The nanobody covered a patch of a bacterial lipocalin-like domain-containing protein where strands bearing mostly hydrophobic side chains meet several loops, one of them rich in glycine. All structures and effects described here came from computation, and none was measured experimentally.

Target: MKWILALMAVSALTASAADISGNWKATAEGPNGAMERTFVFKVEGNKVTGESNSSMMGKSTISDGKVEGDTVTFTLNGKFGDQEVKLNYKGKINGNEIKFSSEMAGGGGGGAPIEWTAKKQ

Starting nanobody: QVQLVESGGGLVQPGGSLRLSCAASGFTVSDYDMYWVRQAPGKGPEWLSHMSPGSGTTKYTDSVKGRFTISRDNAKNTLYLQMNSLKPDDTAVYYCVADKYFNVENPYWGQGTQVTVSS

Predicted structure:
Amino acid sequence: MKWILALMAVSALTASAADISGNWKATAEGPNGAMERTFVFKVEGNKVTGESNSSMMGKSTISDGKVEGDTVTFTLNGKFGDQEVKLNYKGKINGNEIKFSSEMAGGGGGGAPIEWTAKKQ
Amino acid sequence: QVQLVESGGGLVQPGGSLRLSCAASGFTVSDYDMYWVRQAPGKGPEWLSHMSPGSGTTKYTDSVKGRFTISRDNAKNTLYLQMNSLKPDDTAVYYCVADKYFNVENPYWGQGTQVTVSS
């Protein structure tokens, strides 16, 4: 006597992606003191688009951005001097704060990831 | 402590020349990617010139190519920018920038030196 339970795999629907849309100011510690970067995010579903600005690199654009739960990832496309650069950002969202880690895409940078604290403006 | 100190700025007439210096301490200039960057009032930074570590291969942005020359003196641990045929549009604060490991979000930079080109 067997109950064939329909084990309907209730795929736990992931919680709705956090909506980080808006303006954010990020700070990190650098060799010459605090560094600042701004972000403007737009979230549609789980996709993240937008741009970033810093005083040294100017405007950079976001590609491959997504939010999954409390995690946001994207590539930042910008310039440093005569070189086009790609930076990989990974963040943990906690309300109006995101803790980012950034590093050169493709592993070419050689240095440790940079740790940012971003606050929603 | 890493430090970069720019000097040699000042007031100069159009067509004139200046040589900027960047005295470095806490690191060896020939081990770093070294840059000259300028920022005019109300504008974003403009990356003018690059000298690679070791061999010292040089590159220039088009706006200064043929007029500006980056060089270094390893014995003095100093980077230079020779600026010739200066124009009013060259008026800016000039910074030297140092980066190792190609860690572009975390470079060293100084406080800058003012260059003013005015008739």
């Amino acid at each position: 006597m067997k109950w064939i339970l329909a084990l309907m795999a209730v795929s736990a629907l992931t919680a709705s992606a956090a909506d980080i849309s808006g303006n954010w100011k990020a700070t990190a510690e650098g060799p010459n003191g605090a560094m600042e970067r701004t972000f403007v995010f737009k979230v549609e579903g789980n996709k993240v688009t937008g741009e970033s600005n810093s005083s040294m690199m100017g405007k950079s654009t976001i590609s491959d951005g997504k939010v999954e739960g409390d995690t946001v990832t994207f590539t930042l496309n910008g310039k440093f001097g005569d070189q086009e650069v790609k930076l990989n950002y990974k963040g943990k969202i906690n309300g109006n704060e995101i803790k980012f880690s950034s590093e050169m895409a493709g592993g070419g940078g050689g240095g440790a990831p940079i740790e940012w604290t971003a606050k929603k403006q | 402590q890493v430090q970069l100190v720019e000097s040699g700025g000042g007031l100069v007439q159009p067509g004139g020349s200046l040589r900027l210096s960047c005295a470095a301490s806490g690191f060896t200039v020939s081990d770093y990617d070294m840059y000259w960057v300028r920022q005019a009032p109300g504008k974003g930074p403009e990356w003018l010139s690059h000298m690679s570590p070791g061999s010292g291969t040089t590159k220039y942005t088009d706006s200064v190519k043929g007029r500006f020359t980056i060089s270094r003196d390893n014995a003095k641990n100093t980077l230079y920018l020779q600026m010739n045929s200066l124009k009013p549009d060259d008026t800016a604060v000039y910074y030297c920038v140092a980066d190792k490991y190609f860690n572009v979000e975390n470079p060293y930079w100084g406080q800058g030196t003012q260059v003013t080109v005015s008739s």

Numbering runs sequentially along each chain and follows no antibody scheme. At the start, the nanobody's CDR3 loop supplied most of the contacts, while its framework residues Pro45, Trp47 and Trp109 lay against target Met56. Each step mutated the best design so far, which was replaced only when the variant was predicted to bind better.

## Step 1: V104I/P107Y

Nanobody Val104 and Pro107 both touched target Phe80, and Val104 also met Val85. The variant was predicted to bind worse and had no reliable pose. Enlarging both residues may have crowded Phe80 in this version of the loop.

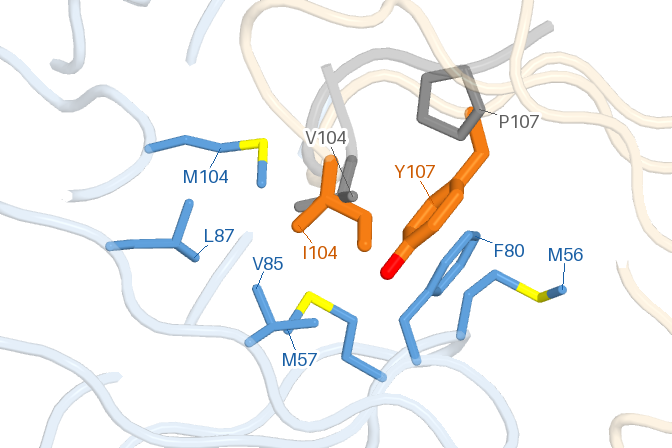
V104I/P107Y near target Phe80 and Val85, with old side chains gray, new ones orange and target residues blue. Each close-up shows one of several predicted models, with close polar atoms joined by dashes; a bond that most other predictions lack is treated as absent in the text.

## Step 2: E105R/N106E

Nanobody Glu105 formed a salt bridge with target Arg37 and hydrogen bonds with Tyr89 and Ser102, while Asn106 touched Pro31 and Met35. Computed binding went down, and the pose became uncertain. Arginine probably suited this site poorly, since it would repel Arg37, although N106E may have contributed.

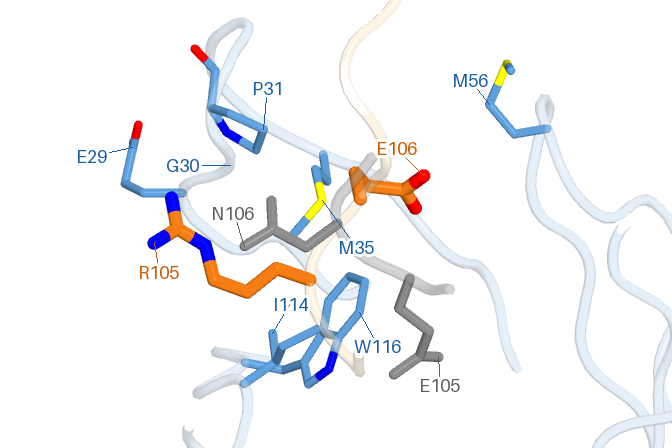
E105R/N106E overlaid on the earlier pose, near target Pro31, Met35 and Ile114.

## Step 3: Y101T/Y108L

Nanobody Tyr101 rested on target Gly110, and Tyr108 on Pro31. Predicted binding was essentially unchanged, so the starting design stayed. Threonine touched Gly109 and Gly110, and leucine kept Pro31, though nanobody Asn106 lost it. Neither ring seemed essential here.

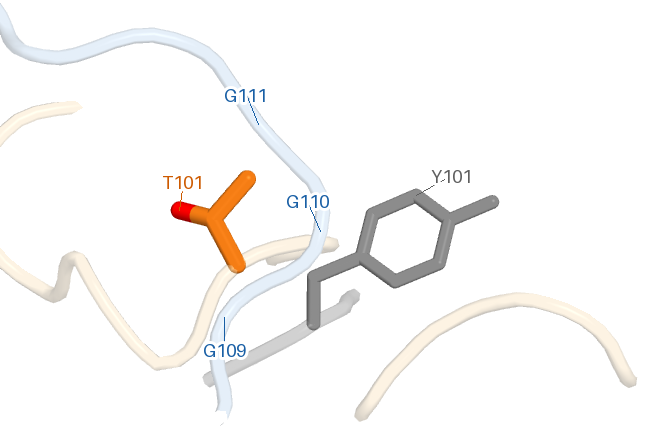
Y101T beside target Gly109, Gly110 and Gly111.

## Step 4: Y35L/Y101W/P107N

Nanobody Tyr35 and Pro107 flanked target Phe80, and Tyr101 met Gly110. The calculation disfavored the variant and gave no dependable placement. Disturbing two neighbors of Phe80 together may have loosened the packing around it.

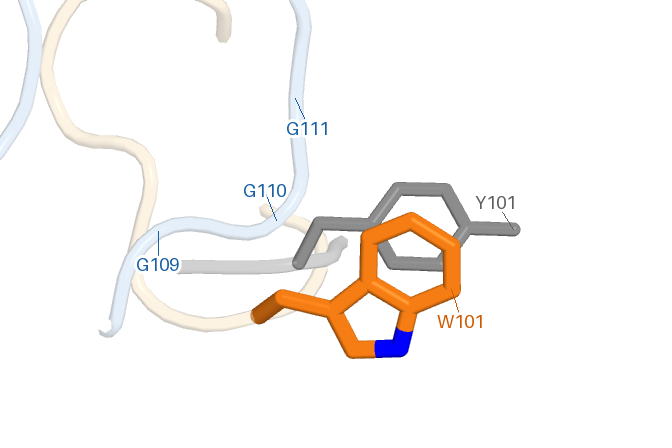
Y101W overlaid on the earlier pose, beside target Gly109 to Gly111.

## Step 5: N103Y/Y108R

Nanobody Asn103 only grazed target Gly111, Ala112 and Ile114, while Tyr108 lay against Pro31. These mutations were predicted to impair binding. With the pose unresolved, neither could be singled out as the cause.

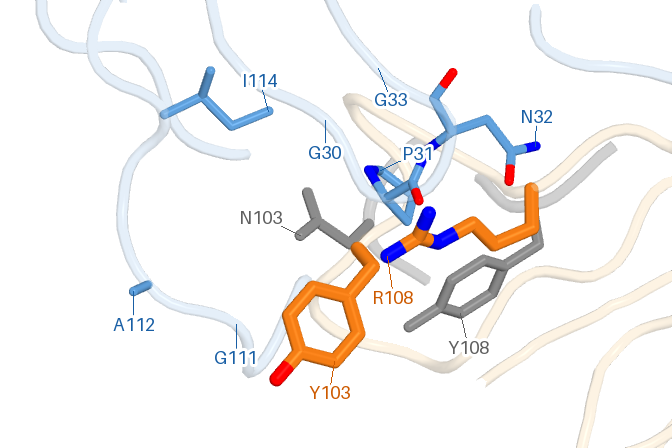
N103Y/Y108R overlaid on the earlier pose, near target Pro31, Ala112 and Ile114.

## Step 6: Y101R/V104M

Nanobody Tyr101 touched target Gly110, and Val104 sat against Phe80 and Val85. The modelled interface deteriorated, leaving no trustworthy contacts. Long, flexible methionine perhaps fitted this hydrophobic spot less well than a compact branched residue.

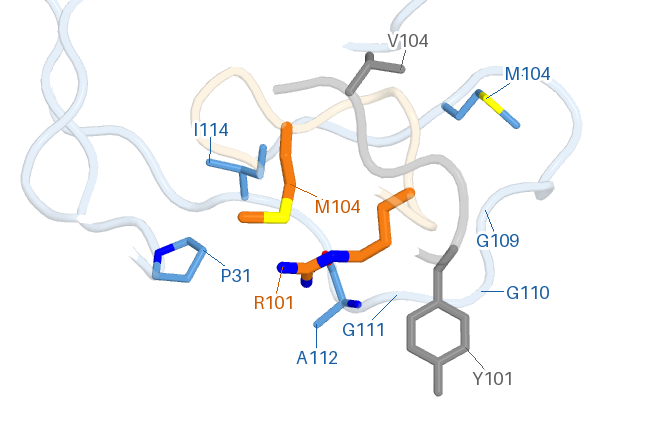
Y101R/V104M near target Met104, Gly110 and Ile114.

## Step 7: Y101I/E105R/Y108L

Nanobody Tyr101 and Tyr108 contacted target Gly110 and Pro31, and Glu105 paired with Arg37. Computed binding fell sharply, and no credible pose emerged. Because Y108L had been tolerated in step 3, the charge reversal shared with step 2 was the likeliest cause.

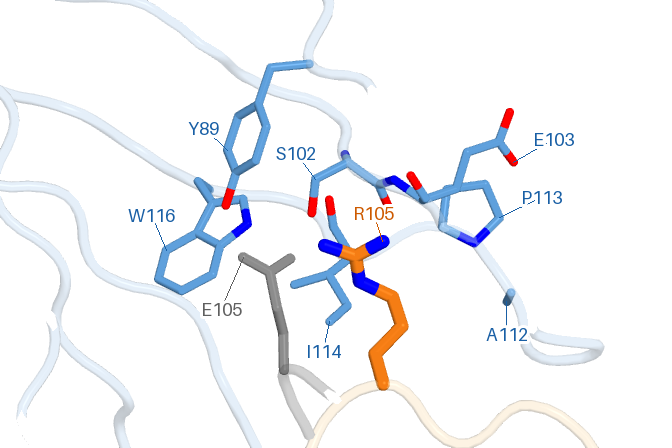
E105R overlaid on the earlier pose, near target Tyr89, Ser102 and Ile114.

## Step 8: Y101W/F102V/Y108H

Three nanobody rings were replaced: Tyr101 at target Gly110, Phe102 at Met104 and Tyr108 at Pro31. The variant was predicted to bind worse and could not be placed with confidence. Valine may have been too small to substitute for Phe102, though it was not tested alone.

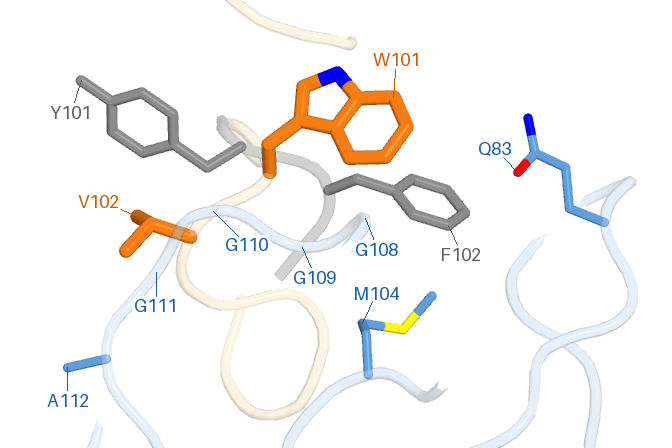
Y101W/F102V overlaid on the earlier pose, near target Met104 and Gly110.

## Step 9: N103W/N106I

Nanobody Asn103 brushed target Gly111, Ala112 and Ile114, and Asn106 met Pro31 and Met35. The calculation strongly disfavored the pair. The pose was too uncertain to explain why, but tryptophan may have been awkward beside the glycine-rich loop.

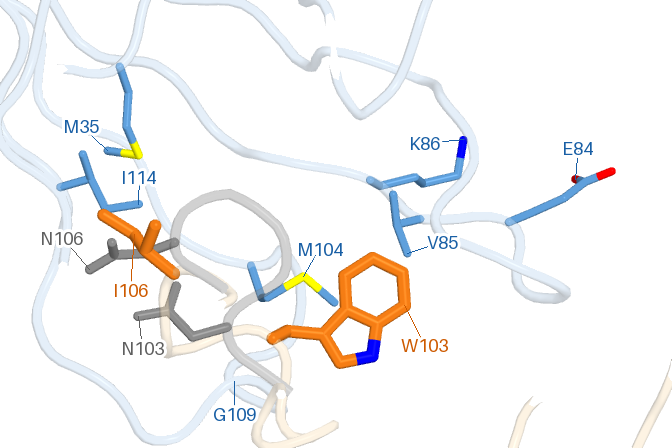
N103W/N106I overlaid on the earlier pose, near target Met35, Met104 and Ile114.

## Step 10: Y35N/Y101V/N103F

Nanobody Tyr35 contacted target Phe80, Tyr101 touched Gly110, and Asn103 skimmed the same glycine-rich loop. Computed binding dropped, without a settled pose. Either losing the ring at 35 or again adding one at 103 could have been responsible.

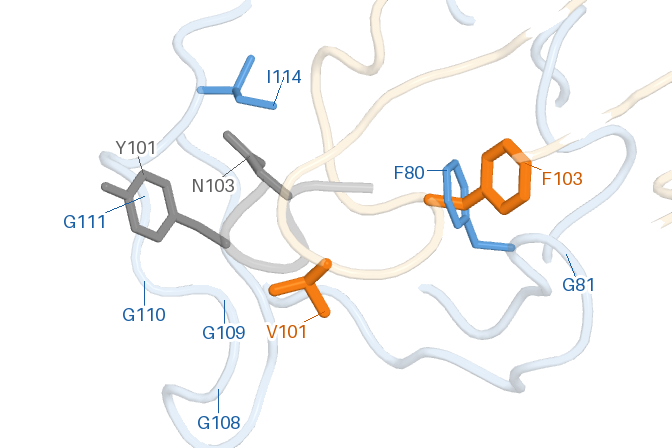
Y101V/N103F overlaid on the earlier pose, near target Phe80, Gly110 and Ile114.

## Step 11: D99I/Y101D/N106Y

Nanobody Asp99 lay against target Phe80, Tyr101 against Gly110, and Asn106 against Pro31 and Met35. The modelled interface improved, making this the best design so far. Ile99 and Asp101 kept their predecessors' partners, Tyr106 spanned target Gly30, Pro31 and Ile114, and nanobody Pro107 gained Met56. The broad tyrosine ring plausibly covered this nonpolar surface better, and removing a charge beside Phe80 may also have helped.

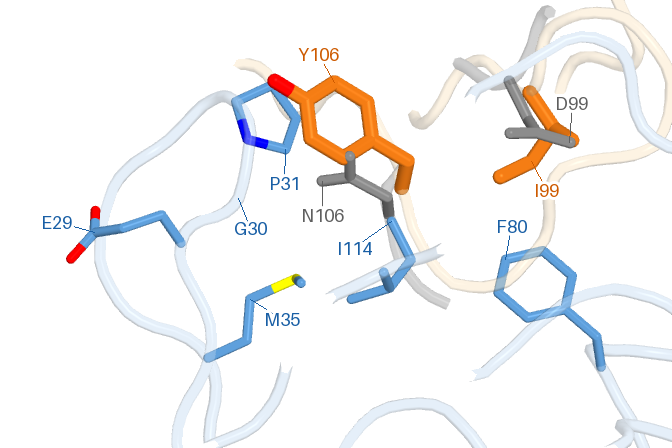
D99I/N106Y near target Phe80, Gly30, Pro31 and Ile114.

## Step 12: Y35F/I99W/F102E

Nanobody Tyr35 and Ile99 touched target Phe80, while Phe102 now lay against Gln83, Val85 and Met104. The mutations were predicted to impair binding. Phe35 added Gln83, and Trp99 spread onto Phe102's former partners, but Glu102 made only faint contact with the glycine-rich loop. Trading a packed ring for a charge with no partner probably outweighed the gains.

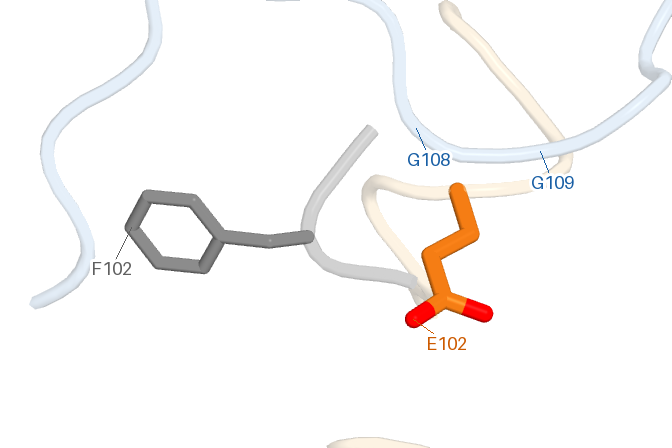
F102E near target Gly108 and Gly109, with the old binder overlaid on the new pose.

## Step 13: D101Y/N103R

Nanobody Asp101 touched target Gly110, and Asn103 scarcely reached Gly111. Computed binding went up, and both mutations were carried forward. The restored Tyr101 met target Met104, while Arg103 lay along Ala112 and Ile114 and hydrogen-bonded to the Ala112 backbone. Nanobody Phe102 gained Gly110 and Gly111. A flexible hydrogen-bond donor probably suited this exposed backbone better than the rings tried at 103.

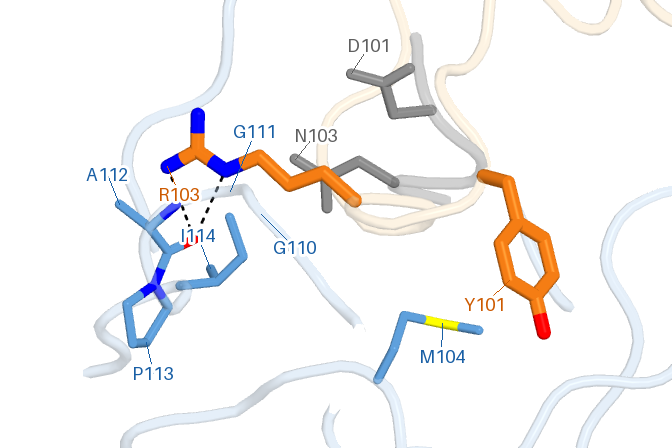
D101Y/N103R near target Met104, Ala112 and Ile114.

## Step 14: V104P/Y106D/P107L

Nanobody Val104 contacted target Phe80, Val85 and Met104, Tyr106 covered Gly30, Pro31 and Ile114, and Pro107 met Met56 and Phe80. The calculation disfavored the variant. Pro104 and Leu107 retained their contacts, with Pro104 adding Leu87, but Asp106 kept only Pro31. The hydrogen bond from nanobody His50 to target Asp82 also vanished. Losing the ring at 106 was a likely cost, and moving the proline may have strained the loop.

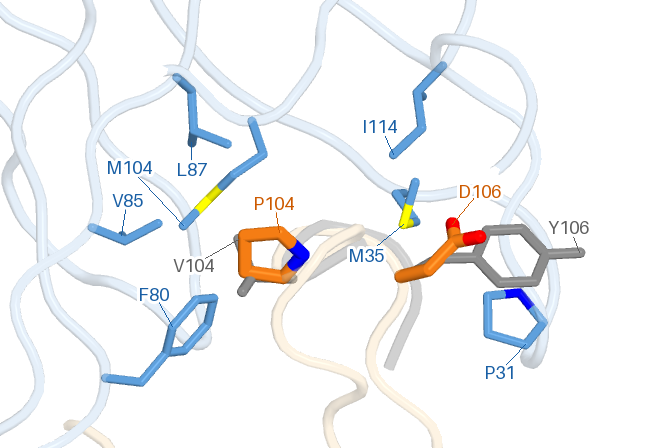
V104P/Y106D near target Pro31, Phe80, Val85 and Ile114.

## Step 15: F102Y/P107Y

Nanobody Phe102 ran along target Gly109 to Gly111, and Pro107 touched Met56 and Phe80. This variant was predicted to bind better and became the best design so far. Tyr102 kept the glycine contacts, Tyr107 rested on Met56, and framework Pro45 and Trp109 gained contact with target Met56 and Asn32, respectively. Aromatic rings pair well with methionine, which may have helped. P107Y had been disfavored in step 1, but in a different loop and alongside another mutation.

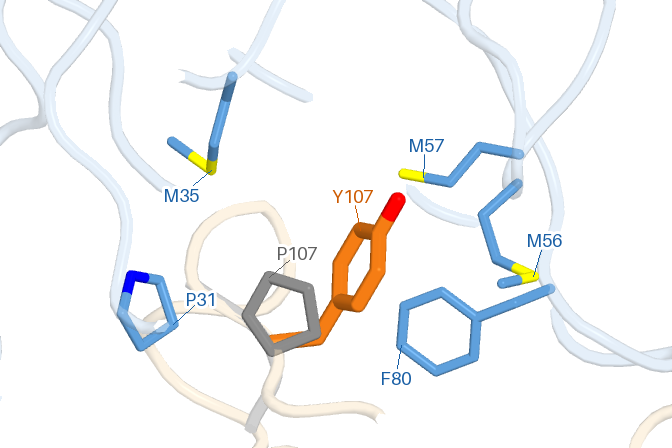
P107Y near target Met56, Met57 and Phe80.

## Step 16: V29F/I99N/V104I

Nanobody Val29 had no lasting target contact, Ile99 touched target Phe80, and Val104 met Phe80, Val85 and Met104. The calculation favored the variant, which was kept. Phe29 stayed clear of the target, Asn99 only grazed Phe80, and Ile104 held the same partners as valine. Nanobody Trp47 shifted from target Met56 and Phe80 to Asp82, while nanobody Val37 reached Met56. Isoleucine may have filled the hydrophobic patch better now that the loop differed from step 1, but the contacts offered no clear explanation.

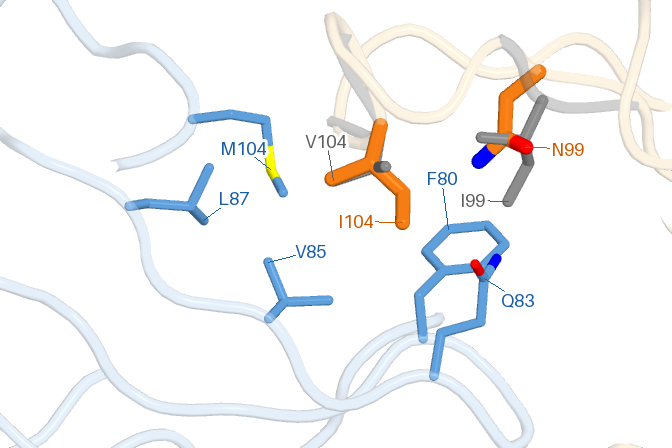
I99N/V104I near target Phe80, Val85 and Met104.

## Step 17: N99I/R103N/Y106N

Nanobody Asn99 brushed target Phe80, Arg103 hydrogen-bonded to the backbone of Ala112 and Pro113, and Tyr106 covered Gly30 and Pro31. The modelled interface deteriorated greatly. Ile99 regained firm contact with Phe80, but Asn103 lost the backbone bonds, and Asn106 exchanged Gly30 for Ile114. Hydrogen bonds from nanobody Tyr35 to target Gln83 and from His50 to Asp82 disappeared too. Since Ile99 had served in earlier favored designs, the reversions at 103 and 106 probably mattered most.

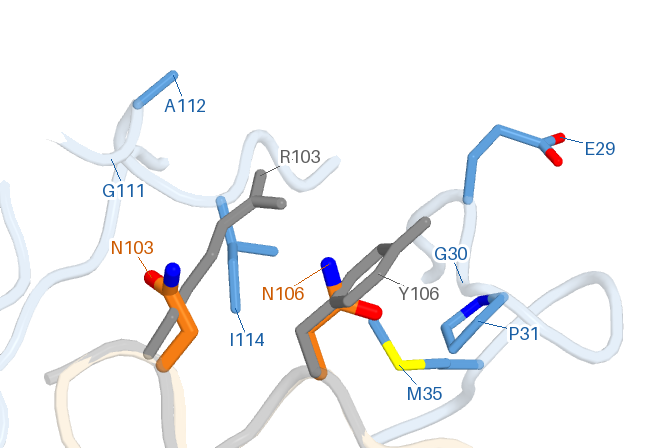
R103N/Y106N near target Gly30, Pro31, Ala112 and Ile114.

## Step 18: Y101R/Y108N

Nanobody Tyr101 lay against target Gln83 and Met104, and Tyr108 against Pro31. Computed binding went down. Arg101 hydrogen-bonded to Gln83 but left Met104, Asn108 kept Pro31, and nanobody Trp47 and Lys59 lost their packing with target Asp82. The new polar contact apparently did not make up for these losses.

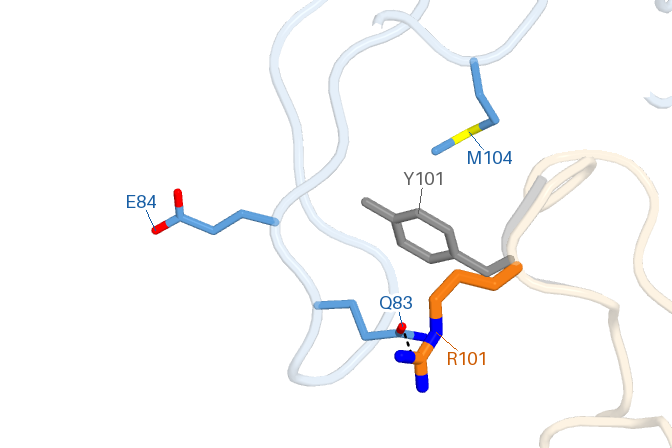
Y101R near target Gln83, Glu84 and Met104.

## What the predictions favor

The best design overall came from step 16 and carried V29F/D99N/F102Y/N103R/V104I/N106Y/P107Y. It had a confidently modelled interface and was predicted to bind far better than the start.

Final nanobody: QVQLVESGGGLVQPGGSLRLSCAASGFTFSDYDMYWVRQAPGKGPEWLSHMSPGSGTTKYTDSVKGRFTISRDNAKNTLYLQMNSLKPDDTAVYYCVANKYYRIEYYYWGQGTQVTVSS

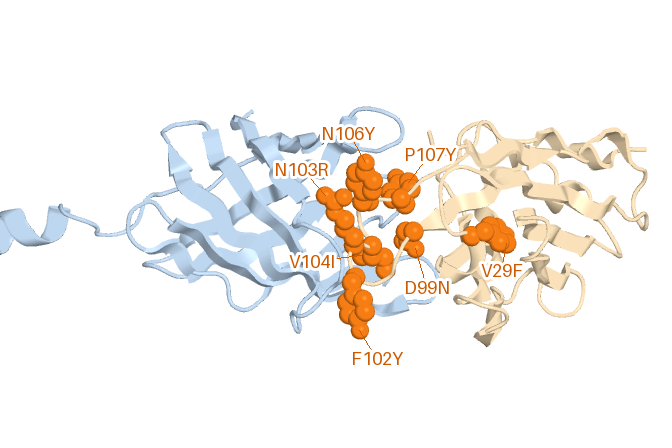
The final complex, with the target pale blue, the nanobody pale orange and side chains differing from the start as orange spheres.

Mutations always came in groups, so individual preferences remain inferences. The predictions favor keeping nanobody Glu105 to pair with target Arg37, Tyr89 and Ser102. Around target Phe80, they favor Tyr35 and a branched hydrophobic residue at 104, with Tyr107 also reaching Met56. The target's glycine-rich loop appears to suit an aromatic ring at 102 and an arginine at 103 that bonds to its backbone, while Gly30 and Pro31 suit tyrosine at 106. Positions 99, 101 and 108 tolerated some variety, although Tyr101 contacted target Met104 in the best design.

The substitutions to avoid, going by the disfavored variants, are arginine at 105, aromatic rings at 103, acidic residues at 106, and nonaromatic residues at 35 or 102.